Engineer: The target is an Sm domain-containing protein from Mesangiospermae: MSSGGAEKASGGVGGGSVKTPADFLKSIRGRPVVVKLNSGVDYRGILACLDGYMNIAMEQTEEYVNGQLKNKYGDAFIRGNNVLYISTSKRTLGDGA

The starting minibinder is: PPSAKEIFRRELKEMRKEDEDLADILKELYGDASDEDLKKVAKEFLETNYARAFPLIAKLFRAIAAN

The two are predicted to dock like this:
């Protein structure tokens, strides 16, 4: 049984390429995000870069503690080992989401 | 057994309760993907450190890869 997938390119169509994890990163760069740290601190800003070690570069970054704005940093760098997770939700973490 | 597409849709519905924009991004990227492509990207994503940064996505792809 030849399941022939070889009539054209090995994938058989120009859409044979699947979006990669890198494509996912391209889709979220430039978006507003909230980065939750293990400490409980939230950083809100524009995601500029996320590397393979989970280090994060952000722009227009604001630091929130217990839902209250504590600092504005502009550009910020967050070490990956401090990151609990990243959210792109429109709801603010001060709203309990 | 449920297909990768069925699992993807189910997990996106759950993800949307937590992070609506993230679910929309995944739908745009993978909403038209075949079962084979979903399984391939699930394994690939889970091998990256990005899976740690986005536990909701990792949960979704683990469900796909496990089935």
């Amino acid at each position: 049984m030849s399941s022939g997938g070889a009539e054209k390119a090995s994938g058989g169509v120009g859409g044979g390429s699947v979006k990669t994890p890198a494509d996912f990163l391209k889709s979220i760069r430039g978006r507003p995000v909230v980065v939750k740290l293990n400490s409980g601190v939230d950083y809100r800003g524009i995601l500029a870069c996320l590397d393979g070690y989970m280090n994060i570069a952000m722009e227009q970054t604001e630091e929130y503690v217990n839902g209250q704005l504590k600092n504005k940093y502009g550009d910020a760098f967050i070490r990956g080992n401090n990151v609990l997770y990243i959210s792109t939700s429109k709801r603010t973490l001060g709203d309990g989401a | 057994p449920p297909s990768a597409k069925e699992i993807f849709r189910r997990e996106l519905k759950e993800m949307r309760k937590e992070d609506e924009d993230l679910a929309d991004i995944l739908k745009e990227l993978y909403g038209d993907a075949s079962d084979e492509d979903l399984k391939k990207v699930a394994k690939e994503f889970l091998e990256t450190n990005y899976a740690r940064a986005f536990p909701l996505i990792a949960k979704l792809f683990r469900a796909i890869a496990a089935n």

Analyst: All structures and binding effects here are computed, not measured, and may be mistaken.

Engineer: Verdict on the binder changes Asp21Glu and Ala53Gly?

Analyst: Predicted to be beneficial, so this variant becomes the incumbent. The longer Glu21 trades contact with target Thr88 and Lys90 for a salt bridge to target Arg31. Gly53 loses alanine's packing against target Met54 and Ile86 but keeps the backbone hydrogen bond to Ile86. Either change could be responsible.

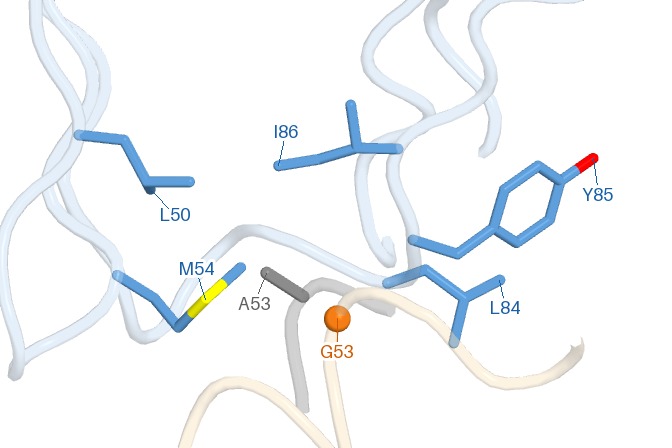
Ala53Gly near target Met54 and Ile86, with the old side chain gray, the new one orange and target residues blue. The close-ups each come from a single predicted structure, whose polar contacts are dashed; only those that persist from model to model count as bonds in the text.

Engineer: What's Tyr50Arg likely to do to binding?

Analyst: Likely diminish it greatly. Arginine still touches target Pro21 and Leu25, but loses tyrosine's contacts with Asp51 and Gly52, including a hydrogen bond. The binder's Tyr30 and Asn49 also lose hydrogen bonds. A ring probably suits this partly nonpolar patch better than a flexible, charged chain.

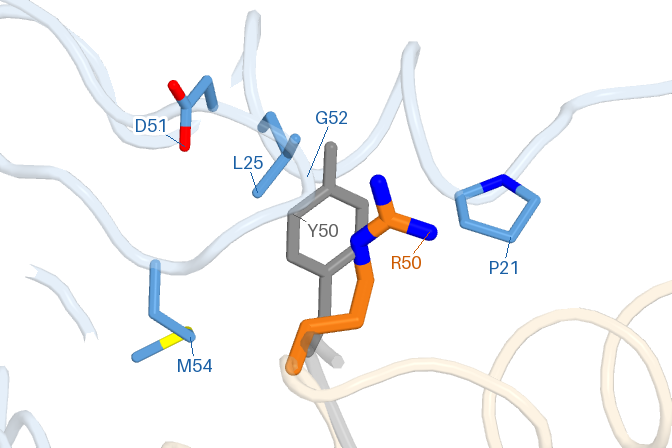
Tyr50Arg beside target Pro21, Leu25 and Gly52.

Engineer: How does Lys39Thr affect the thermodynamic favourability of binding?

Analyst: It is predicted to be unaffected, and the incumbent stays. Neither side chain at this third-helix position makes lasting contact with the target.

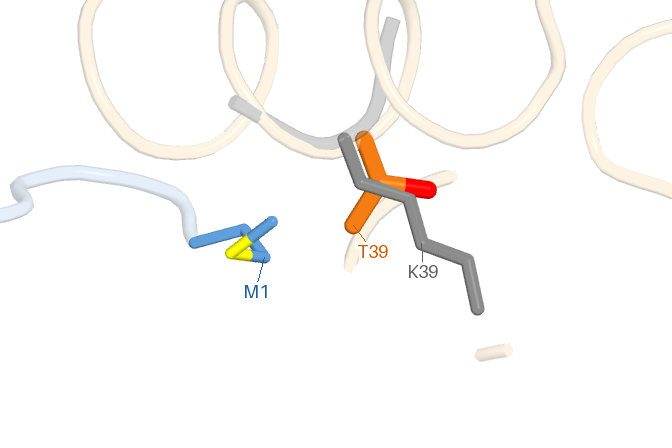
Lys39Thr with target Met1.

Engineer: Verdict on Glu20Pro with Phe45Trp?

Analyst: Neutral in the prediction, so neither is kept. Binder position 20 stays off the interface. Trp45 reaches target Phe24 as well as Pro21, but the binder's Glu21 loses its salt bridge, so gains and losses may cancel.

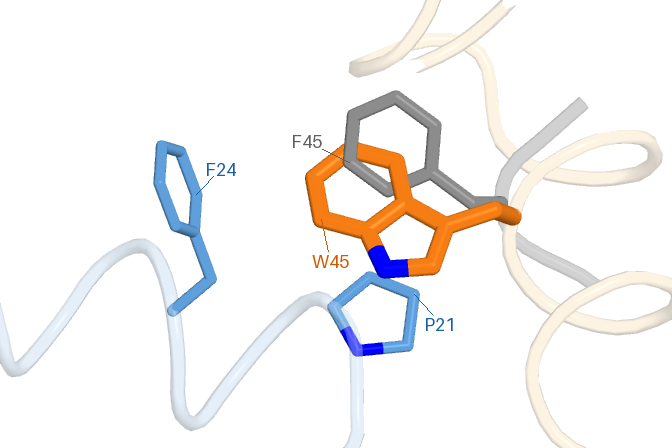
Phe45Trp beside target Pro21 and Phe24.

Engineer: What's Phe54Trp likely to do?

Analyst: It is expected to weaken binding. In the binder's loop, Phe54 sits against a hydrophobic cluster of target Phe24, Ile28, Leu50 and Ile86. Tryptophan keeps these and adds Thr88, while binder Thr48 leaves target Pro21. The larger ring may unsettle the loop.

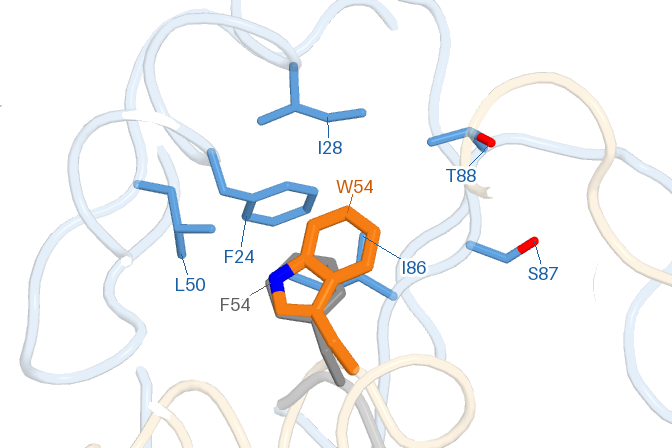
Phe54Trp among target Phe24, Ile28, Leu50 and Ile86.

Engineer: How does favourability respond to Leu22Tyr with Asp37Arg?

Analyst: It is predicted to fall sharply. Leu22 touches only target Phe24, whereas tyrosine extends to Ile28 and Ile86 through Thr88, hydrogen bonding to Ile86's backbone. Arg37 gives up aspartate's contact with target Val18 and only grazes Ser17. Crowding or the charge reversal could be to blame.

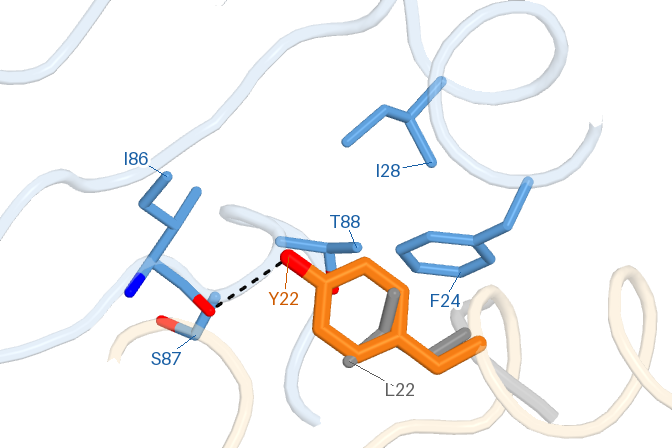
Leu22Tyr beside target Phe24, Ile28 and Ile86.

Engineer: Verdict on Leu26Tyr with Leu29Asp?

Analyst: Strongly detrimental, as modelled. Tyr26 retains the contact with target Phe24. Asp29 forms a salt bridge with target Lys19 but abandons leucine's contacts with Asp23 and Phe24. Losing nonpolar cover there may outweigh the charge pair, though the tyrosine could also hurt.

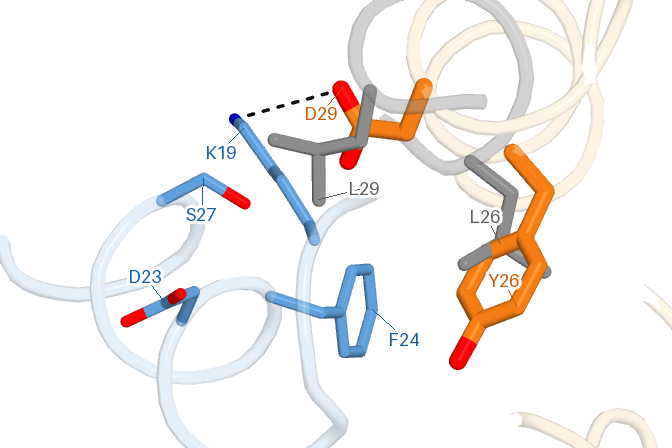
Leu29Asp and Leu26Tyr near target Lys19, Asp23 and Phe24.

Engineer: What are Leu26Arg and Glu44Met likely to do?

Analyst: Severely diminish predicted binding. Leu26 rests against target Phe24 and Glu44 against target Pro21, but the variant cannot be placed reliably, so its contacts are unknown. A charge beside Phe24 is one plausible cause.

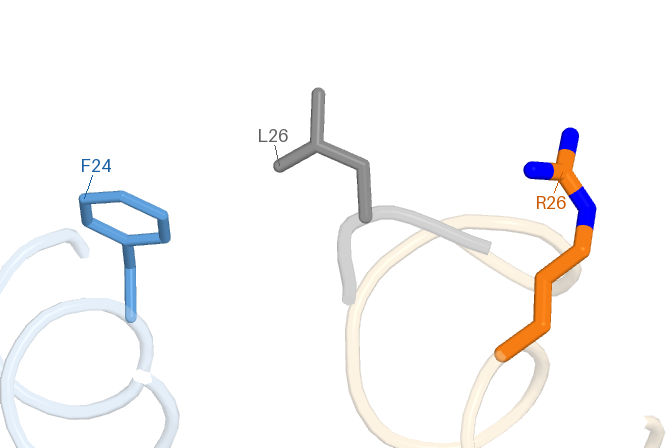
Leu26Arg near target Phe24, with the variant overlaid on the incumbent's pose.

Engineer: How is favourability affected by Tyr30Asn with Arg52Tyr?

Analyst: It goes far down in the prediction. Asn30 loses tyrosine's hydrogen bonds to the backbone of target Lys19 and Thr20. Tyr52 keeps arginine's bond to the backbone of target Val83 but not Gly80, and the binder shifts. Both original residues may serve as anchors.

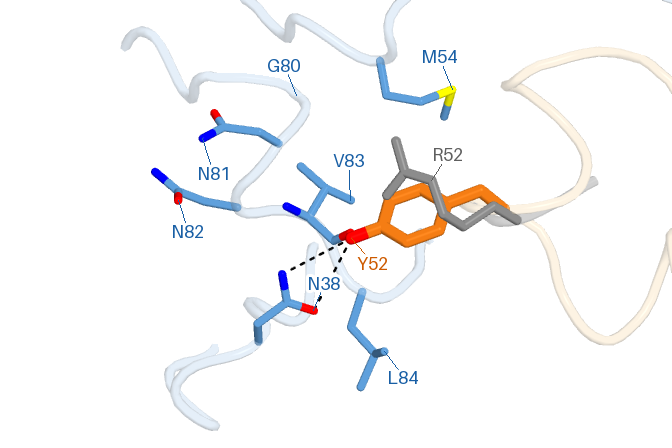
Arg52Tyr near target Gly80 and Val83.

Engineer: Verdict on Lys40Val?

Analyst: Computed as neutral, and not adopted. Lysine only brushes target Gly14 and valine has no persistent contact, so little seems to be at stake.

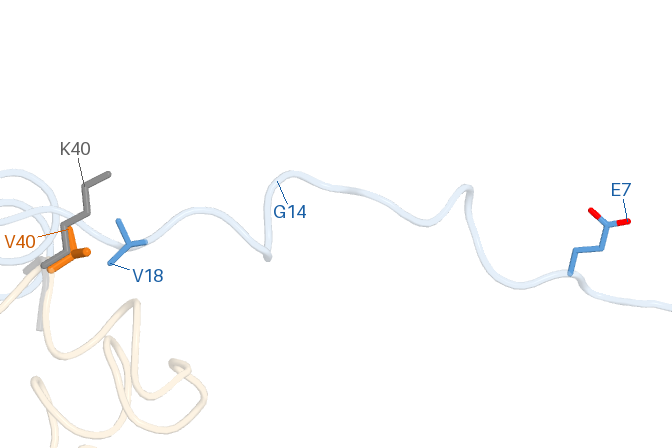
Lys40Val with target Glu7, Gly14 and Val18.

Engineer: What's Met15Ile likely to do to binding?

Analyst: It is predicted to enhance it, and joins Asp21Glu and Ala53Gly in the incumbent. Neither residue at this first-helix position steadily touches the target. Elsewhere, binder Val41 gains contact with target Thr20 and Pro21, while binder Tyr30 and Asn49 lose hydrogen bonds. The helices may settle differently, but the contacts offer no direct explanation.

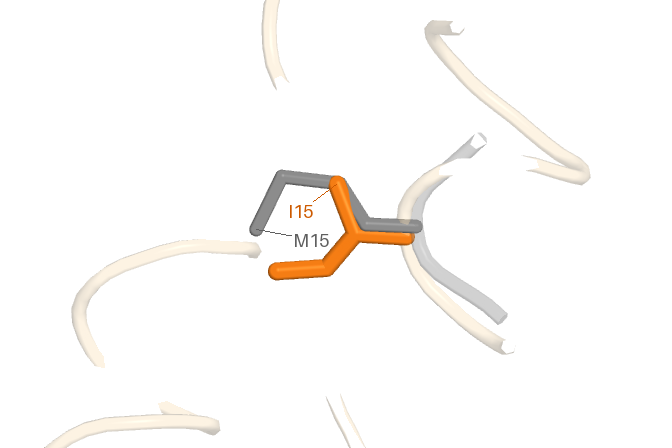
Met15Ile, with no target residue close enough to show.

Engineer: Does Thr48Glu alter the favourability of binding?

Analyst: It is essentially unaffected in the model, so the incumbent stands. Both residues merely skim target Pro21 from the binder's loop.

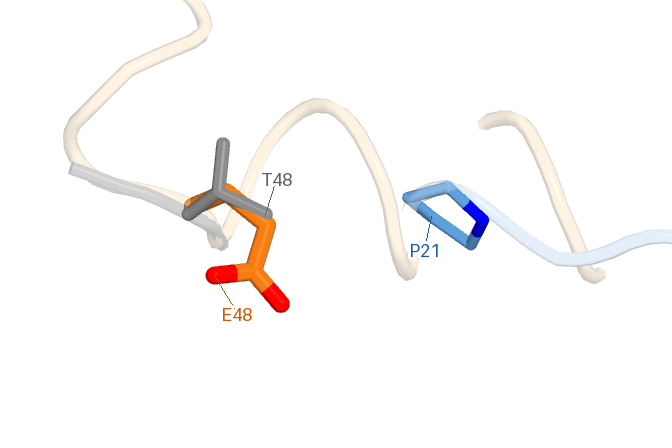
Thr48Glu near target Pro21.

Engineer: Verdict on Gly53Trp with Ile57Val?

Analyst: Predicted neutral, so neither carries forward. Trp53 preserves the backbone bond to target Ile86 and adds packing against Leu50, Met54, Ile56, Gly80, Val83 and Ile86. Val57 still meets target Phe24. However, binder Tyr50 and Arg52 lose contact with target Met54, so the tryptophan may partly replace its neighbours' contribution.

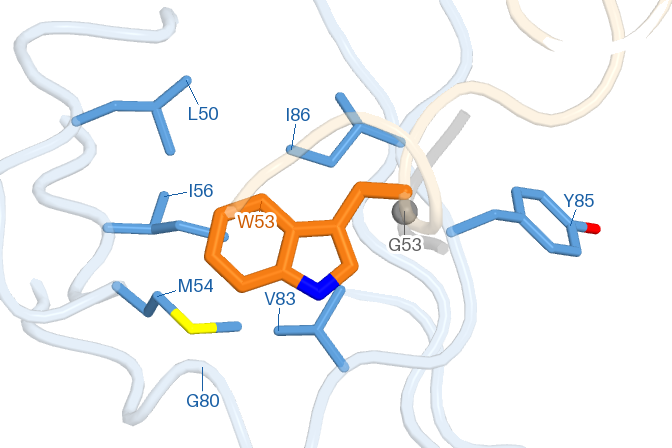
Gly53Trp among target Leu50, Met54, Val83 and Ile86.

Engineer: What are Lys17Ser and Asn49Met likely to do?

Analyst: They are expected to diminish binding. Ser17 lacks the hydrogen bond that Lys17's backbone makes to target Arg91. Met49 exchanges asparagine's packing against target Tyr53 for glancing contacts, and binder Val41 leaves target Thr20 and Pro21. Any of these losses could matter.

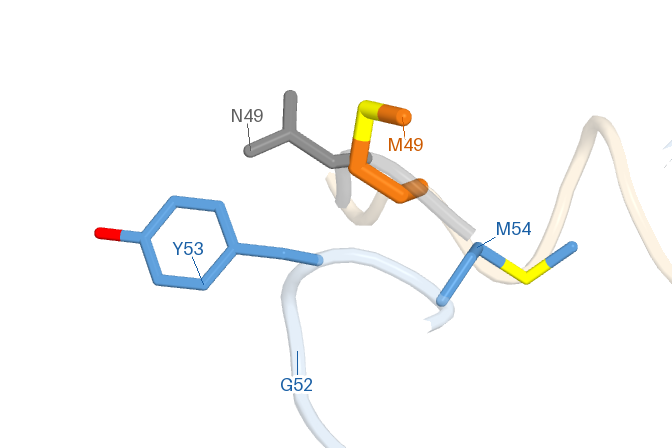
Asn49Met near target Gly52, Tyr53 and Met54.

Engineer: What happens to favourability with Glu44Trp?

Analyst: It is computed to drop steeply. Glutamate touches target Pro21, while tryptophan also covers Val18 and Thr20. Binder Val41 loses its contacts with target Thr20 and Pro21, suggesting that the bulky ring keeps the third helix from seating closely.

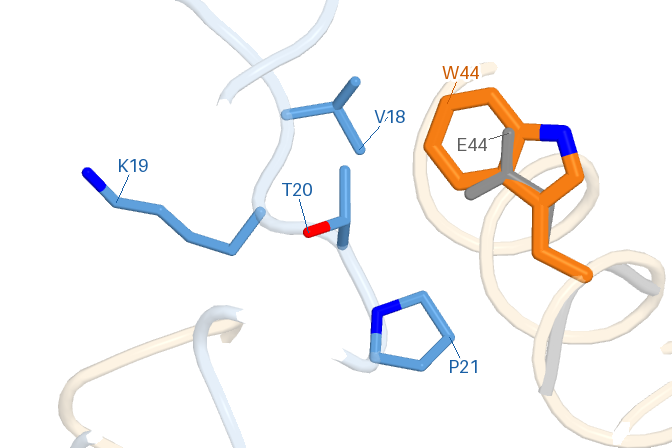
Glu44Trp beside target Val18, Thr20 and Pro21.

Engineer: Verdict on Leu22Gln?

Analyst: Neutral by prediction, and leucine stays. Glutamine swaps packing against target Phe24 for a hydrogen bond to the backbone of target Ile86, apparently an even trade.

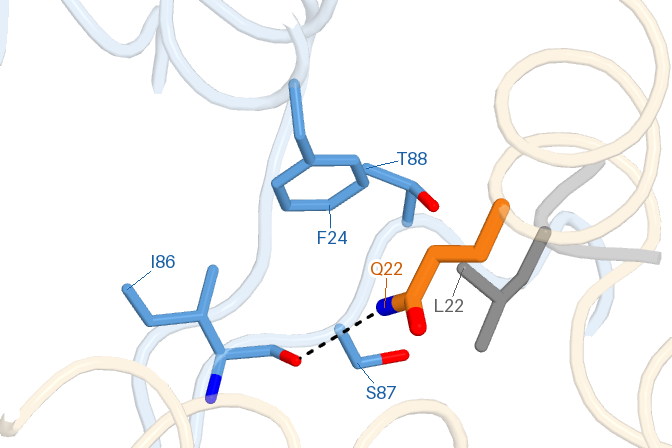
Leu22Gln near target Phe24 and Ile86.

Engineer: What's Arg52Trp with Phe54Trp likely to do?

Analyst: Greatly weaken modelled binding. Trp52 lies against target Met54 and Val83 without arginine's hydrogen bonds to the backbone of Gly80 and Val83. Trp54 again adds target Thr88. That change was unfavourable alone in the previous incumbent, and the larger drop here hints that the arginine's bonds matter too.

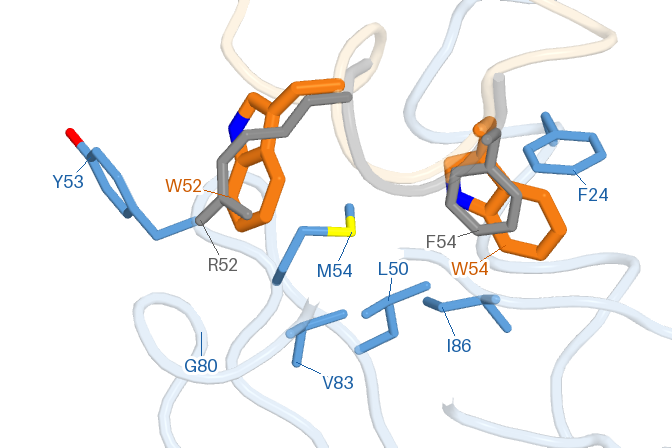
Phe54Trp and Arg52Trp among target Phe24, Met54, Val83 and Ile86.

Engineer: How is favourability affected by Tyr50Gln?

Analyst: It is predicted to go down. Glutamine holds on to target Leu25 but loses Gly52 and Met54. As with arginine, a flexible polar chain seems a poor substitute for the broad ring.

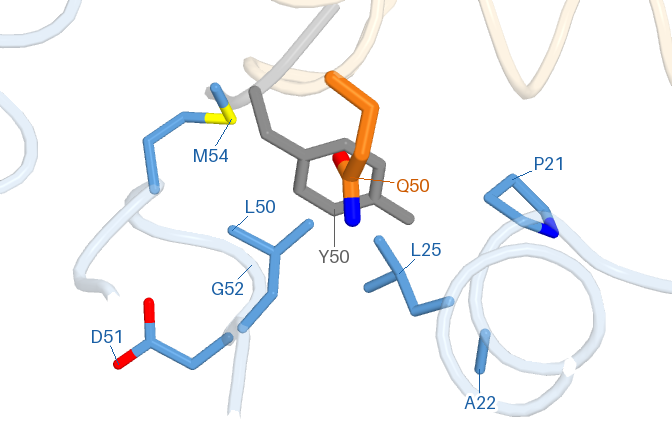
Tyr50Gln near target Leu25, Gly52 and Met54.

Engineer: Verdict on Ile7Val?

Analyst: Expected to be neutral, leaving the incumbent in place. This first-helix position makes no sustained target contact with either residue.

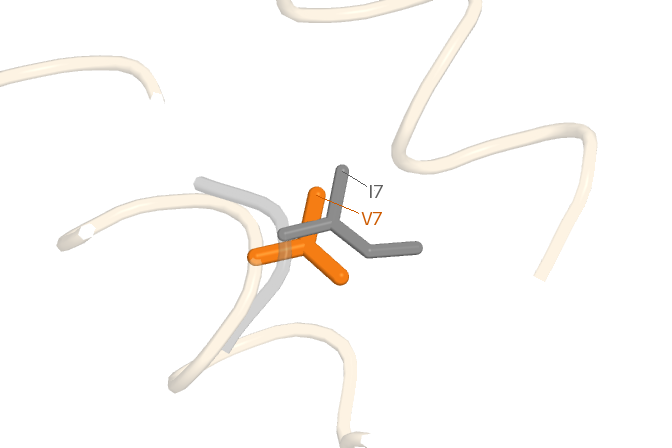
Ile7Val, with no target residue near enough to draw.

Engineer: Which design is best overall?

Analyst: The one carrying Met15Ile, Asp21Glu and Ala53Gly. It is predicted to bind far better than the start, with a confidently modelled interface: PPSAKEIFRRELKEIRKEDEELADILKELYGDASDEDLKKVAKEFLETNYARGFPLIAKLFRAIAAN

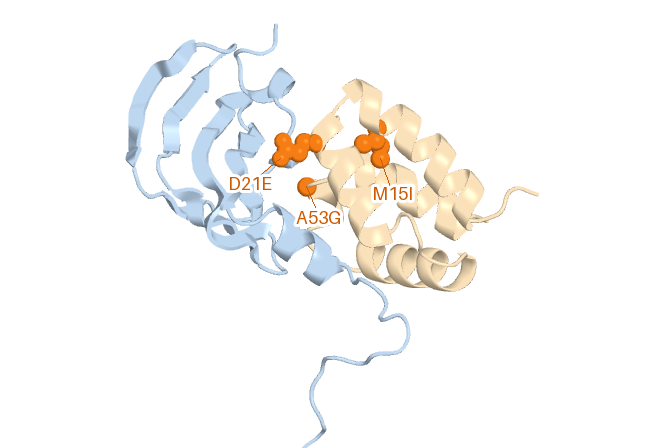
The final complex, with the target pale blue, the binder pale orange and side chains that differ from the start as orange spheres.

Engineer: What does this target want from a binder?

Analyst: The predictions favour nonpolar cover for target Phe24, supplied by binder Leu22, Ile25, Leu26, Leu29, Phe45, Phe54 and Ile57, although position 22 also accepts glutamine. In the binder's loop, they prefer tyrosine at 50 and phenylalanine at 54.

They also favour hydrogen bonds to the target's backbone: binder Tyr30 to Thr20, binder Arg52 to Gly80 and Val83, and the binder's backbone at 53 to Ile86, which tolerates glycine or tryptophan. Binder Glu21 offers a long acidic partner for target Arg31, and isoleucine at 15 appears to help indirectly.

They disfavour tryptophan at binder positions 44 and 54, and arginine or glutamine at 50. Paired changes warn, less certainly, against charge at 26 or 29, tyrosine at 22, a short side chain at 30 and aromatics at 52. Extra contacts alone do not reliably improve predicted binding, especially when neighbouring residues lose theirs.